# Nanobody recognition of a Mycoplasmatota ABM domain-containing protein

Target, an ABM domain-containing protein from Mycoplasmatota: MIFAKATLYQVKEEKLKGFVDYMFILTKKTRMLSNNLSFEYGFNGKDIILFERWTSLQEYENHIKTQEYSKELSTLKKMSRGVVVLYSMDTLS

Starting nanobody, numbered sequentially along its chain: QVQLVESGGGSVQAGGSLRLSCAASGNIYILDAMGWFRQGPGKEREGVASIETNSGRTYYTDSVKGRFTISQDNAKNTIYLQMNSLKPEDTAMYFCAGSLVIIGDPFRPGRYKYWGRGTQVTVSS

Predicted starting complex, target first:
């Protein structure tokens, strides 16, 4: 089943430019992975929502367990005053 | 990877209190949820309390609501379980667990990929 996740990053005001620059590069890197089906972000006011789709939940979990990606997640979270998972699900279709 | 180490277990009389700690280390930023599970003598492992590490939202099984409180200290990368009004039926091995995702039932053990070794809680009447 395709795994879908959306995350709201409540980005610190002073970090927003850096966050967007970082996310742009992260997006290009992630879209090169064969198990990534989509990786997209956009503004919701001053906040950023990241949408991602992966070939399976297991492939997503394998990806985020890597040391390299755990550093990327840490960086995004540190630039944020809050992080909210909007949805996290296996898709039925 | 991620390591979880529980502490604070022990023996206590019914009506007493204990506080469990779970220290997380390693790639802890990949965890979206942490929780406490327990397994009593002759029973299946069951969920107790869970916390979404980013939002701080908490969940409790009915058997512990009002008596147990899960909390986190992000500076120490530690979650706690404050257990009050303990009953003999709370006797179990208590496990700390970590999940990469928030999906479905927060107390489904199969969602939790990282587990501590457990700490024993014994409540005598």
């Amino acid at each position: 089943m395709i795994f879908a996740k959306a995350t709201l990053y409540q980005v610190k005001e002073e970090k927003l430019k850096g966050f967007v620059d970082y996310m742009f590069i992260l997006t290009k890197k992630t879209r090169m992975l064969s198990n990534n089906l989509s990786f997209e972000y956009g503004f919701n006011g001053k906040d950023i929502i990241l949408f991602e789709r992966w070939t399976s939940l297991q492939e997503y979990e394998n990806h985020i367990k890597t040391q390299e990606y755990s550093k990327e997640l840490s960086t995004l979270k540190k630039m944020s005053r809050g992080v909210v998972v909007l949805y996290s699900m296996d898709t039925l279709s | 990877q991620v390591q979880l180490v529980e502490s604070g277990g022990g023996s206590v009389q019914a009506g007493g209190s204990l506080r469990l700690s779970c220290a997380a280390s390693g790639n802890i930023y990949i965890l979206d949820a942490m929780g406490w599970f327990r397994q009593g003598p002759g029973k299946e492992r069951e969920g107790v309390a869970s916390i979404e590490t980013n939002s701080g939202r908490t969940y409790y099984t009915d058997s512990v609501k009002g008596r147990f409180t899960i909390s986190q200290d992000n500076a120490k990368n530690t979650i706690y379980l404050q257990m009050n009004s303990l009953k003999p039926e709370d006797t179990a091995m208590y496990f700390c667990a970590g999940s990469l995702v928030i999906i479905g039932d927060p107390f489904r053990p199969g969602r939790y990929k990282y587990w501590g070794r457990g700490t024993q809680v014994t409540v005598s009447s």

All structures and outcomes here were computed, and none reflects a measured affinity.

1. The first design changed the nanobody's Ile30 to Lys and Leu100 to Asp. Ile30, in CDR1, had rested against the target's Ile64, Lys65 and Ser70, and Leu100, in CDR3, against Glu61, Ile64 and Lys65. Predicted affinity fell sharply, and no reliable binding pose emerged. Burying charges against this helical surface was probably costly, although the two effects could not be separated.

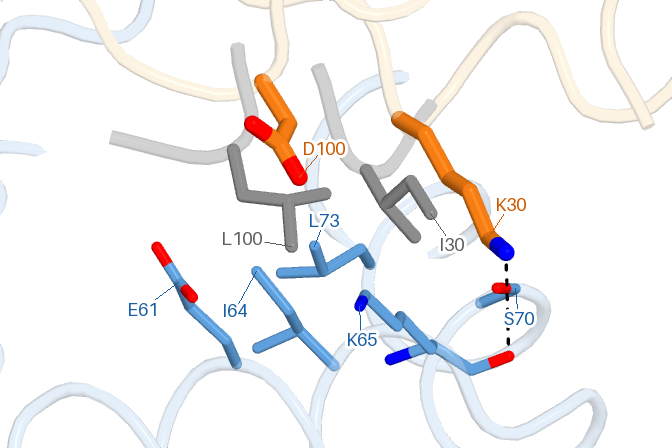
Ile30 to Lys and Leu100 to Asp near Glu61, Ile64, Lys65 and Ser70, with old side chains gray, new ones orange and target residues blue. In every panel, a dashed line is a polar contact in that particular model; only those that persist from model to model count as bonds in the text.

2. The starting nanobody's Asp32 was changed to Gly. This CDR1 aspartate had formed a salt bridge with Lys5, on a target strand. The design scored far below the start and could not be placed with confidence. Glycine removed the charge and may also have loosened the loop.

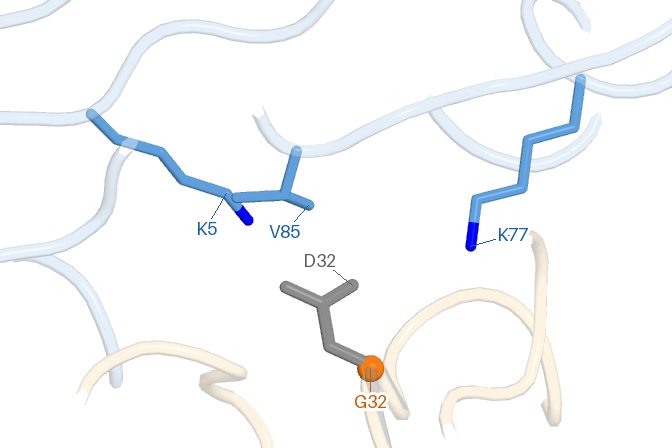
Asp32 to Gly, laid onto the earlier pose, near the target's Lys5, Lys77 and Val85.

3. Two replacements came together, Ile30 to Val and Leu100 to Thr, at the nanobody positions that shared contact with the target's Ile64 and Lys65. The pair was predicted to weaken binding greatly, and the pose was uncertain. Both new side chains were shorter and threonine was more polar, so they may have covered the helix poorly.

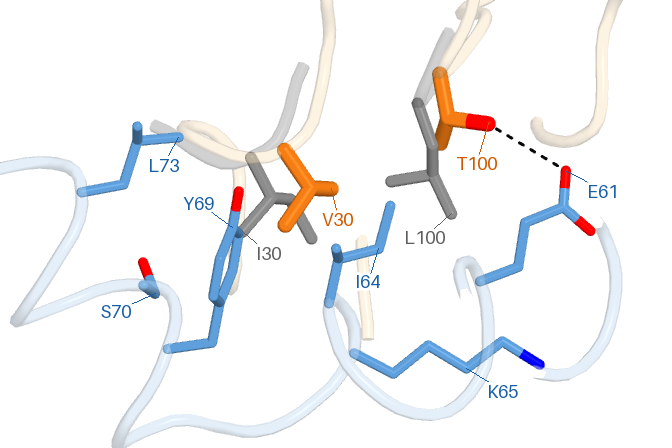
Ile30 to Val and Leu100 to Thr beside the target's Glu61, Ile64, Lys65 and Ser70.

4. In CDR3, the replacement was Val101 to Tyr. The valine had lain against the target's helical residues Leu57 and Tyr60. The design underperformed the start in silico and yielded no dependable pose. A large phenolic ring plausibly crowded a site suited to a compact aliphatic group.

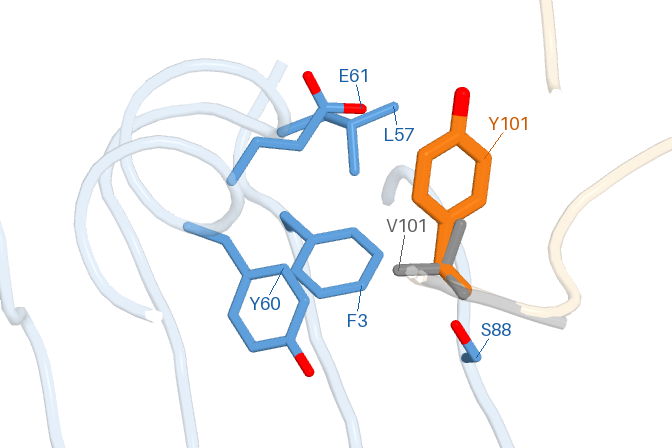
Val101 to Tyr near the target's Phe3, Leu57, Tyr60 and Glu61.

5. This design combined Leu100 to Pro with Ile103 to Arg, both in CDR3. Leu100 had covered the target's Glu61, Ile64 and Lys65, while Ile103 had touched the strand residue Met89. The result was far inferior to the start by the score, with its placement unresolved. Proline could have distorted the loop, and arginine put a charge at a nonpolar contact. Either might have been responsible.

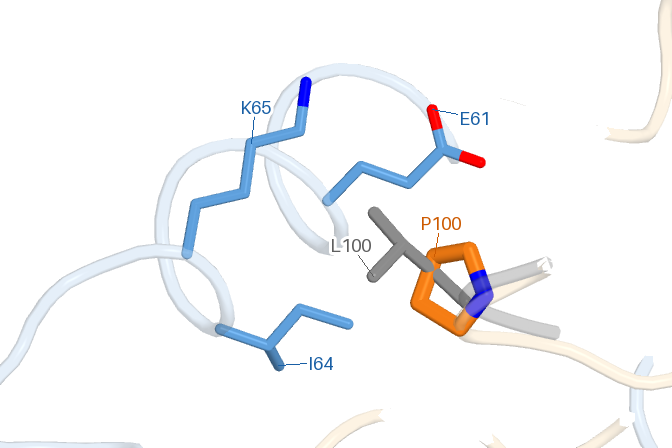
Leu100 to Pro beside the target's Glu61, Ile64 and Lys65.

6. Adjacent CDR1 residues were changed, Leu31 to Met and Asp32 to Gly. The leucine had only grazed the target's Lys77, whereas the aspartate had paired with Lys5. Predicted affinity fell steeply, and no trustworthy pose was found. Gly32 alone had produced a large loss, so methionine offered no evident rescue and its own effect remained unknown.

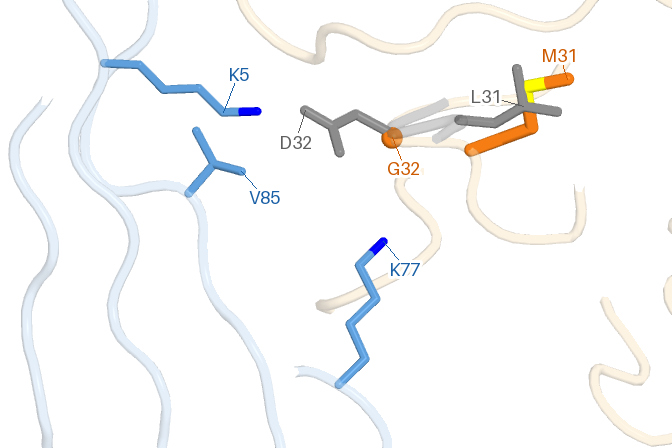
Leu31 to Met and Asp32 to Gly, laid onto the earlier pose, near the target's Lys5, Lys77 and Val85.

7. Asp32 to Ser was paired with Ile103 to Val, altering the nanobody's partners for Lys5 and Met89, respectively. The design scored far below the start and lacked a reliable pose. Serine could not form a salt bridge, and valine offered methionine less surface, but this design did not distinguish the two costs.

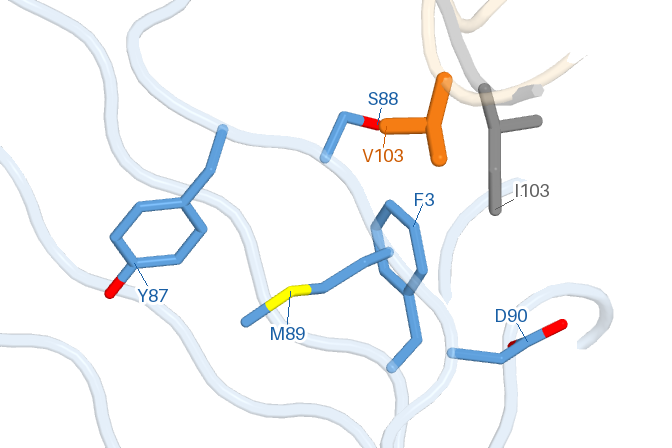
Ile103 to Val, laid onto the earlier pose, near the target's Phe3, Ser88 and Met89.

8. The replacements were Tyr29 to Phe in CDR1 and Leu100 to Val in CDR3. Tyr29 had leaned on the target's Ser74 and made a backbone hydrogen bond to Lys77, and Leu100 had met Glu61, Ile64 and Lys65. Together the changes were predicted to weaken binding, and the pose was doubtful. Valine's shorter reach may have mattered, though the loss of the tyrosine hydroxyl could not be excluded.

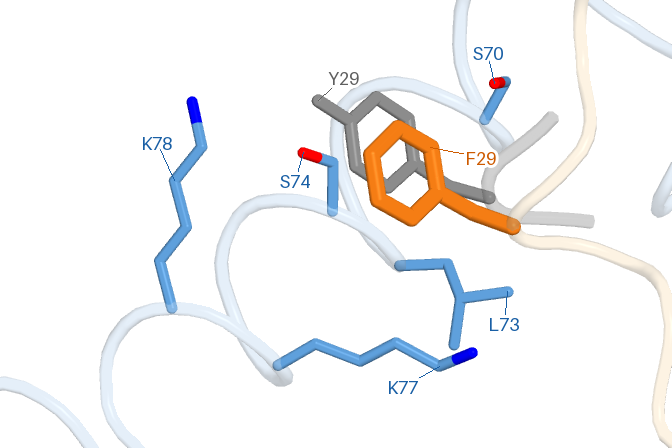
Tyr29 to Phe near the target's Ser70, Leu73, Ser74 and Lys77.

9. Asp32 to Ser was made alone, at the nanobody's salt bridge to Lys5. The design underperformed the start by a wide margin in silico, with no credible pose. Serine was thus sufficient for a large loss without the Val103 of design 7. A small polar group apparently could not stand in for the carboxylate.

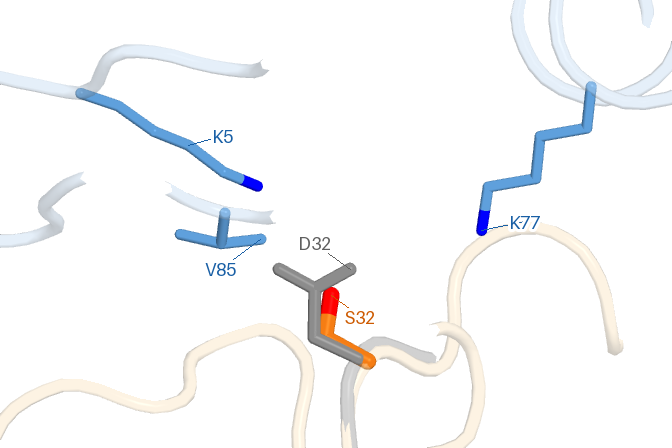
Asp32 to Ser, laid onto the earlier pose, near the target's Lys5, Lys77 and Val85.

10. The nanobody's Tyr29, which had contacted Ser74 and bonded through the backbone to Lys77, was changed to Gln. Predicted affinity stayed about level, and the start remained the best design so far. Gln29 kept the Lys77 bond, touched the target's Leu73 and formed hydrogen bonds with Ser70, including its backbone. These gains may have offset the lost ring contact with Ser74.

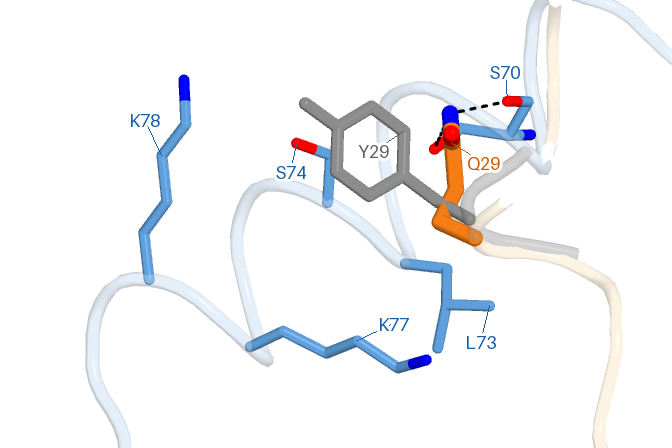
Tyr29 to Gln near the target's Ser70, Leu73, Ser74 and Lys77.

11. In CDR3, Lys113 to His replaced a residue that had formed a salt bridge with the target's Glu61. The design scored about the same as the start and was not carried forward. His113 lay against Glu61 and hydrogen-bonded to it, while the nanobody's Tyr29 gained side-chain contact with Lys77. Unlike the ion pair at Lys5, this one appeared replaceable.

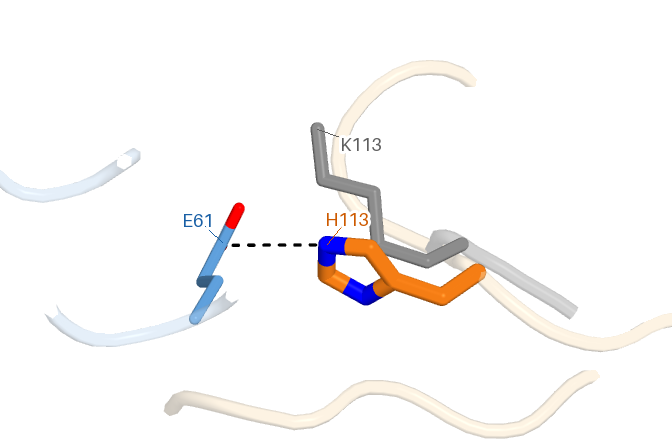
Lys113 to His beside the target's Glu61.

12. Leu100 to Trp was the sole replacement, at the CDR3 position facing the target's Glu61, Ile64 and Lys65. It was predicted to weaken binding severely, and the nanobody's position became uncertain. The indole was probably too bulky. Taken with the earlier paired changes, this suggested that leucine's size and shape mattered as well as its hydrophobicity.

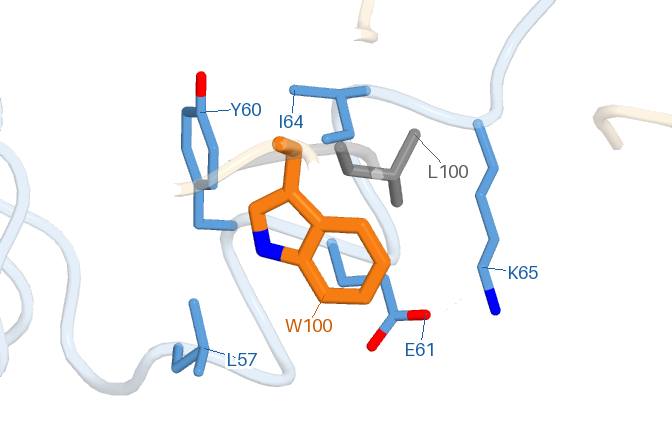
Leu100 to Trp near the target's Tyr60, Glu61, Ile64 and Lys65.

13. The nanobody's Asp32, the partner of the target's Lys5, was changed to Gln. By the score the design was far inferior to the start, and no convincing pose was obtained. Glutamine could accept hydrogen bonds but, like glycine and serine, was uncharged. The missing negative charge was the simplest explanation for all three results.

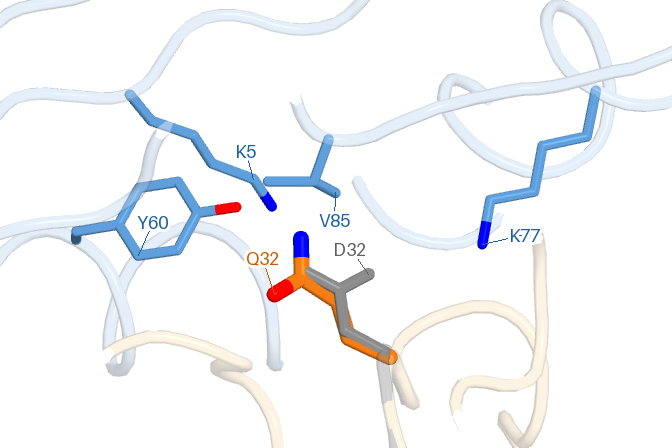
Asp32 to Gln, laid onto the earlier pose, near the target's Lys5, Tyr60, Lys77 and Val85.

14. Two CDR1 replacements were combined, Tyr29 to Asn and Asp32 to Asn. The original residues had engaged the target's Ser74 and Lys77, and its Lys5, respectively. Predicted affinity fell markedly, leaving the pose unsettled. Asparagine nearly matched aspartate in shape, so the result was consistent with a need for charge, although Asn29 may also have contributed.

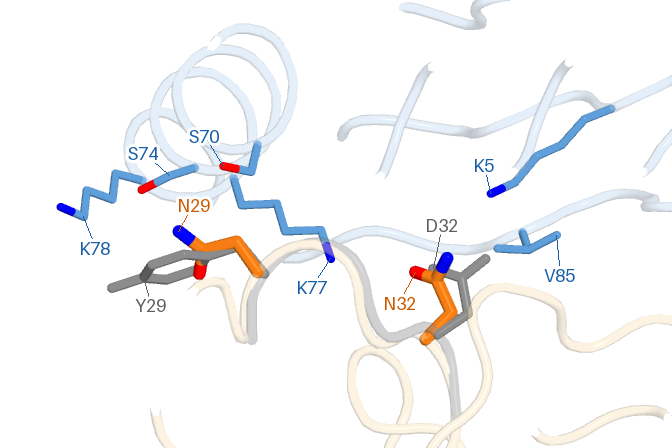
Tyr29 to Asn and Asp32 to Asn, laid onto the earlier pose, near the target's Lys5, Ser74 and Lys77.

15. Arg111 to Tyr changed a CDR3 residue that had only brushed the target's Leu57 and Glu61. The design performed on a par with the start in silico and was not retained. Tyr111 made no persistent contact with the target, suggesting that this peripheral position contributed little with either side chain.

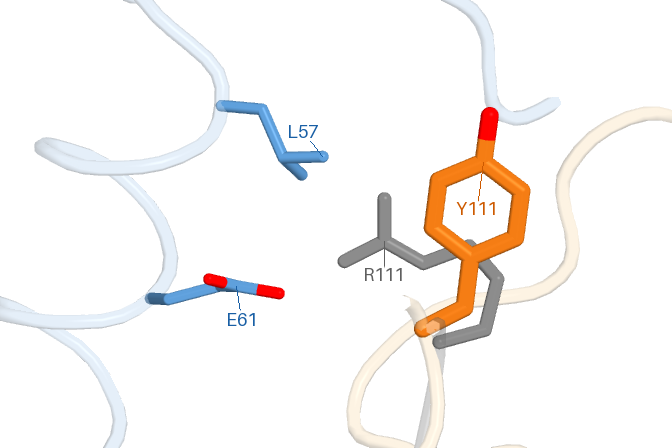
Arg111 to Tyr near the target's Leu57 and Glu61.

16. Tyr29 to Trp was combined with Ile103 to Leu. The nanobody's tyrosine had contacted Ser74 and Lys77, and its isoleucine Met89. Predicted affinity rose, and this became the best design so far, carrying both replacements forward. Trp29 kept the backbone bond to Lys77, spread across Ser70, Leu73 and Ser74, and hydrogen-bonded to Ser70, including its backbone. Leu103 still touched Met89. The indole plausibly joined ring packing to the polar bonding seen with Gln29, but neither replacement was tested alone.

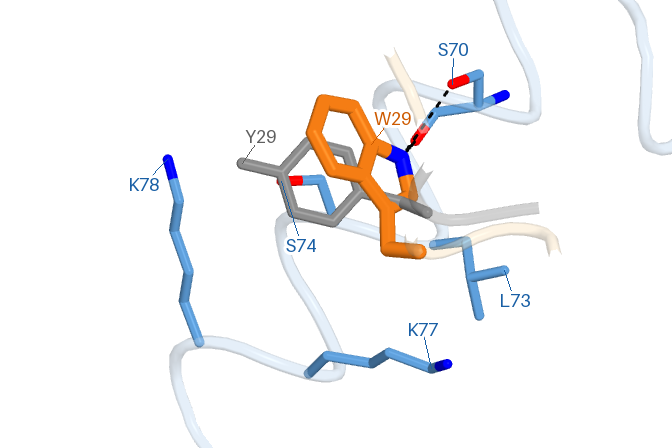
Tyr29 to Trp near the target's Ser70, Leu73, Ser74 and Lys77.

17. On the nanobody bearing Trp29 and Leu103, the replacement was Glu52 to Asp. This CDR2 glutamate had made no lasting contact with the target. The design scored far above its parent and became the best design so far. Asp52 also lacked a steady target contact, and the backbone hydrogen bond from the nanobody's Ile102 to the target's Ser88 disappeared. The contacts did not explain the gain, though an indirect effect on loop shape was conceivable.

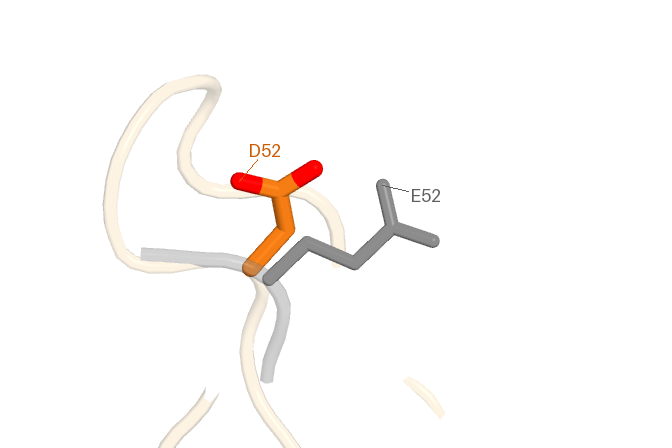
Glu52 to Asp, with no target residue close enough to be drawn.

18. Ile30 to Leu was introduced into the nanobody carrying Trp29, Asp52 and Leu103, where Ile30 rested on the target's Ser70. The design underperformed the best design so far in silico and was set aside. Leu30 touched the same serine, so the contacts gave no clear reason. Isoleucine's branching next to the backbone may have better suited the loop or the local fit.

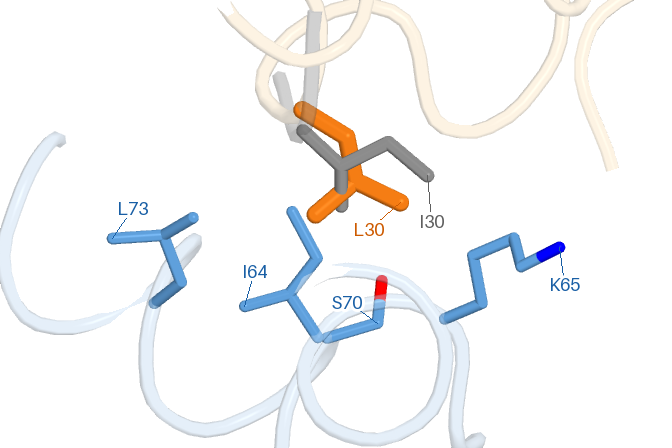
Ile30 to Leu near the target's Ile64, Lys65, Ser70 and Leu73.

The best design overall was design 17, which carried Tyr29 to Trp, Glu52 to Asp and Ile103 to Leu. It scored far above the start, and its interface was predicted with confidence.

Final nanobody: QVQLVESGGGSVQAGGSLRLSCAASGNIWILDAMGWFRQGPGKEREGVASIDTNSGRTYYTDSVKGRFTISQDNAKNTIYLQMNSLKPEDTAMYFCAGSLVILGDPFRPGRYKYWGRGTQVTVSS

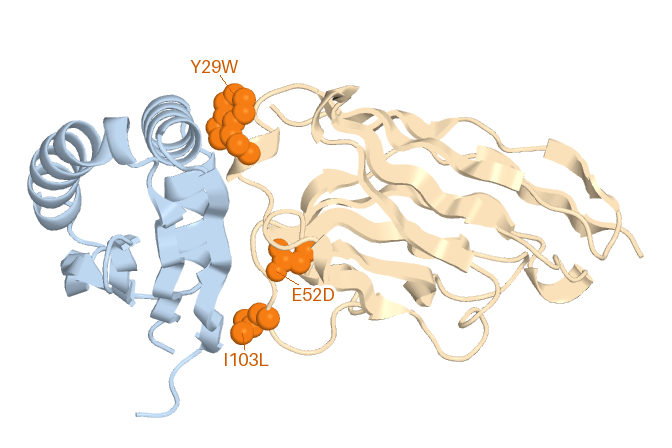
The final complex, with the target pale blue, the nanobody pale orange and the side chains that differ from the start as orange spheres.

For this target, the predictions favored an aspartate at nanobody position 32 to pair with Lys5, and closely fitting aliphatic residues in CDR3: Leu100 against Glu61, Ile64 and Lys65, Val101 against Leu57 and Tyr60, and Leu103 against Met89. Along the helical surface from Ser70 to Lys77, they favored a side chain at position 29 able both to pack and to hydrogen-bond, with tryptophan best in the company of Leu103. Isoleucine was preferred to leucine at position 30, and aspartate to glutamate at 52 despite its lack of steady target contact. The nanobody's Asn27 bonded to Ser70, and its Asn54 bonded to Lys77 and touched Val83, but neither was varied. Positions 111 and 113 each tolerated the one replacement tried.

The predictions argued against neutral residues at position 32 and large aromatic rings at 100 or 101. Less conclusively, because the changes came in pairs, they also disfavored charged or shorter side chains at 30, 100 and 103.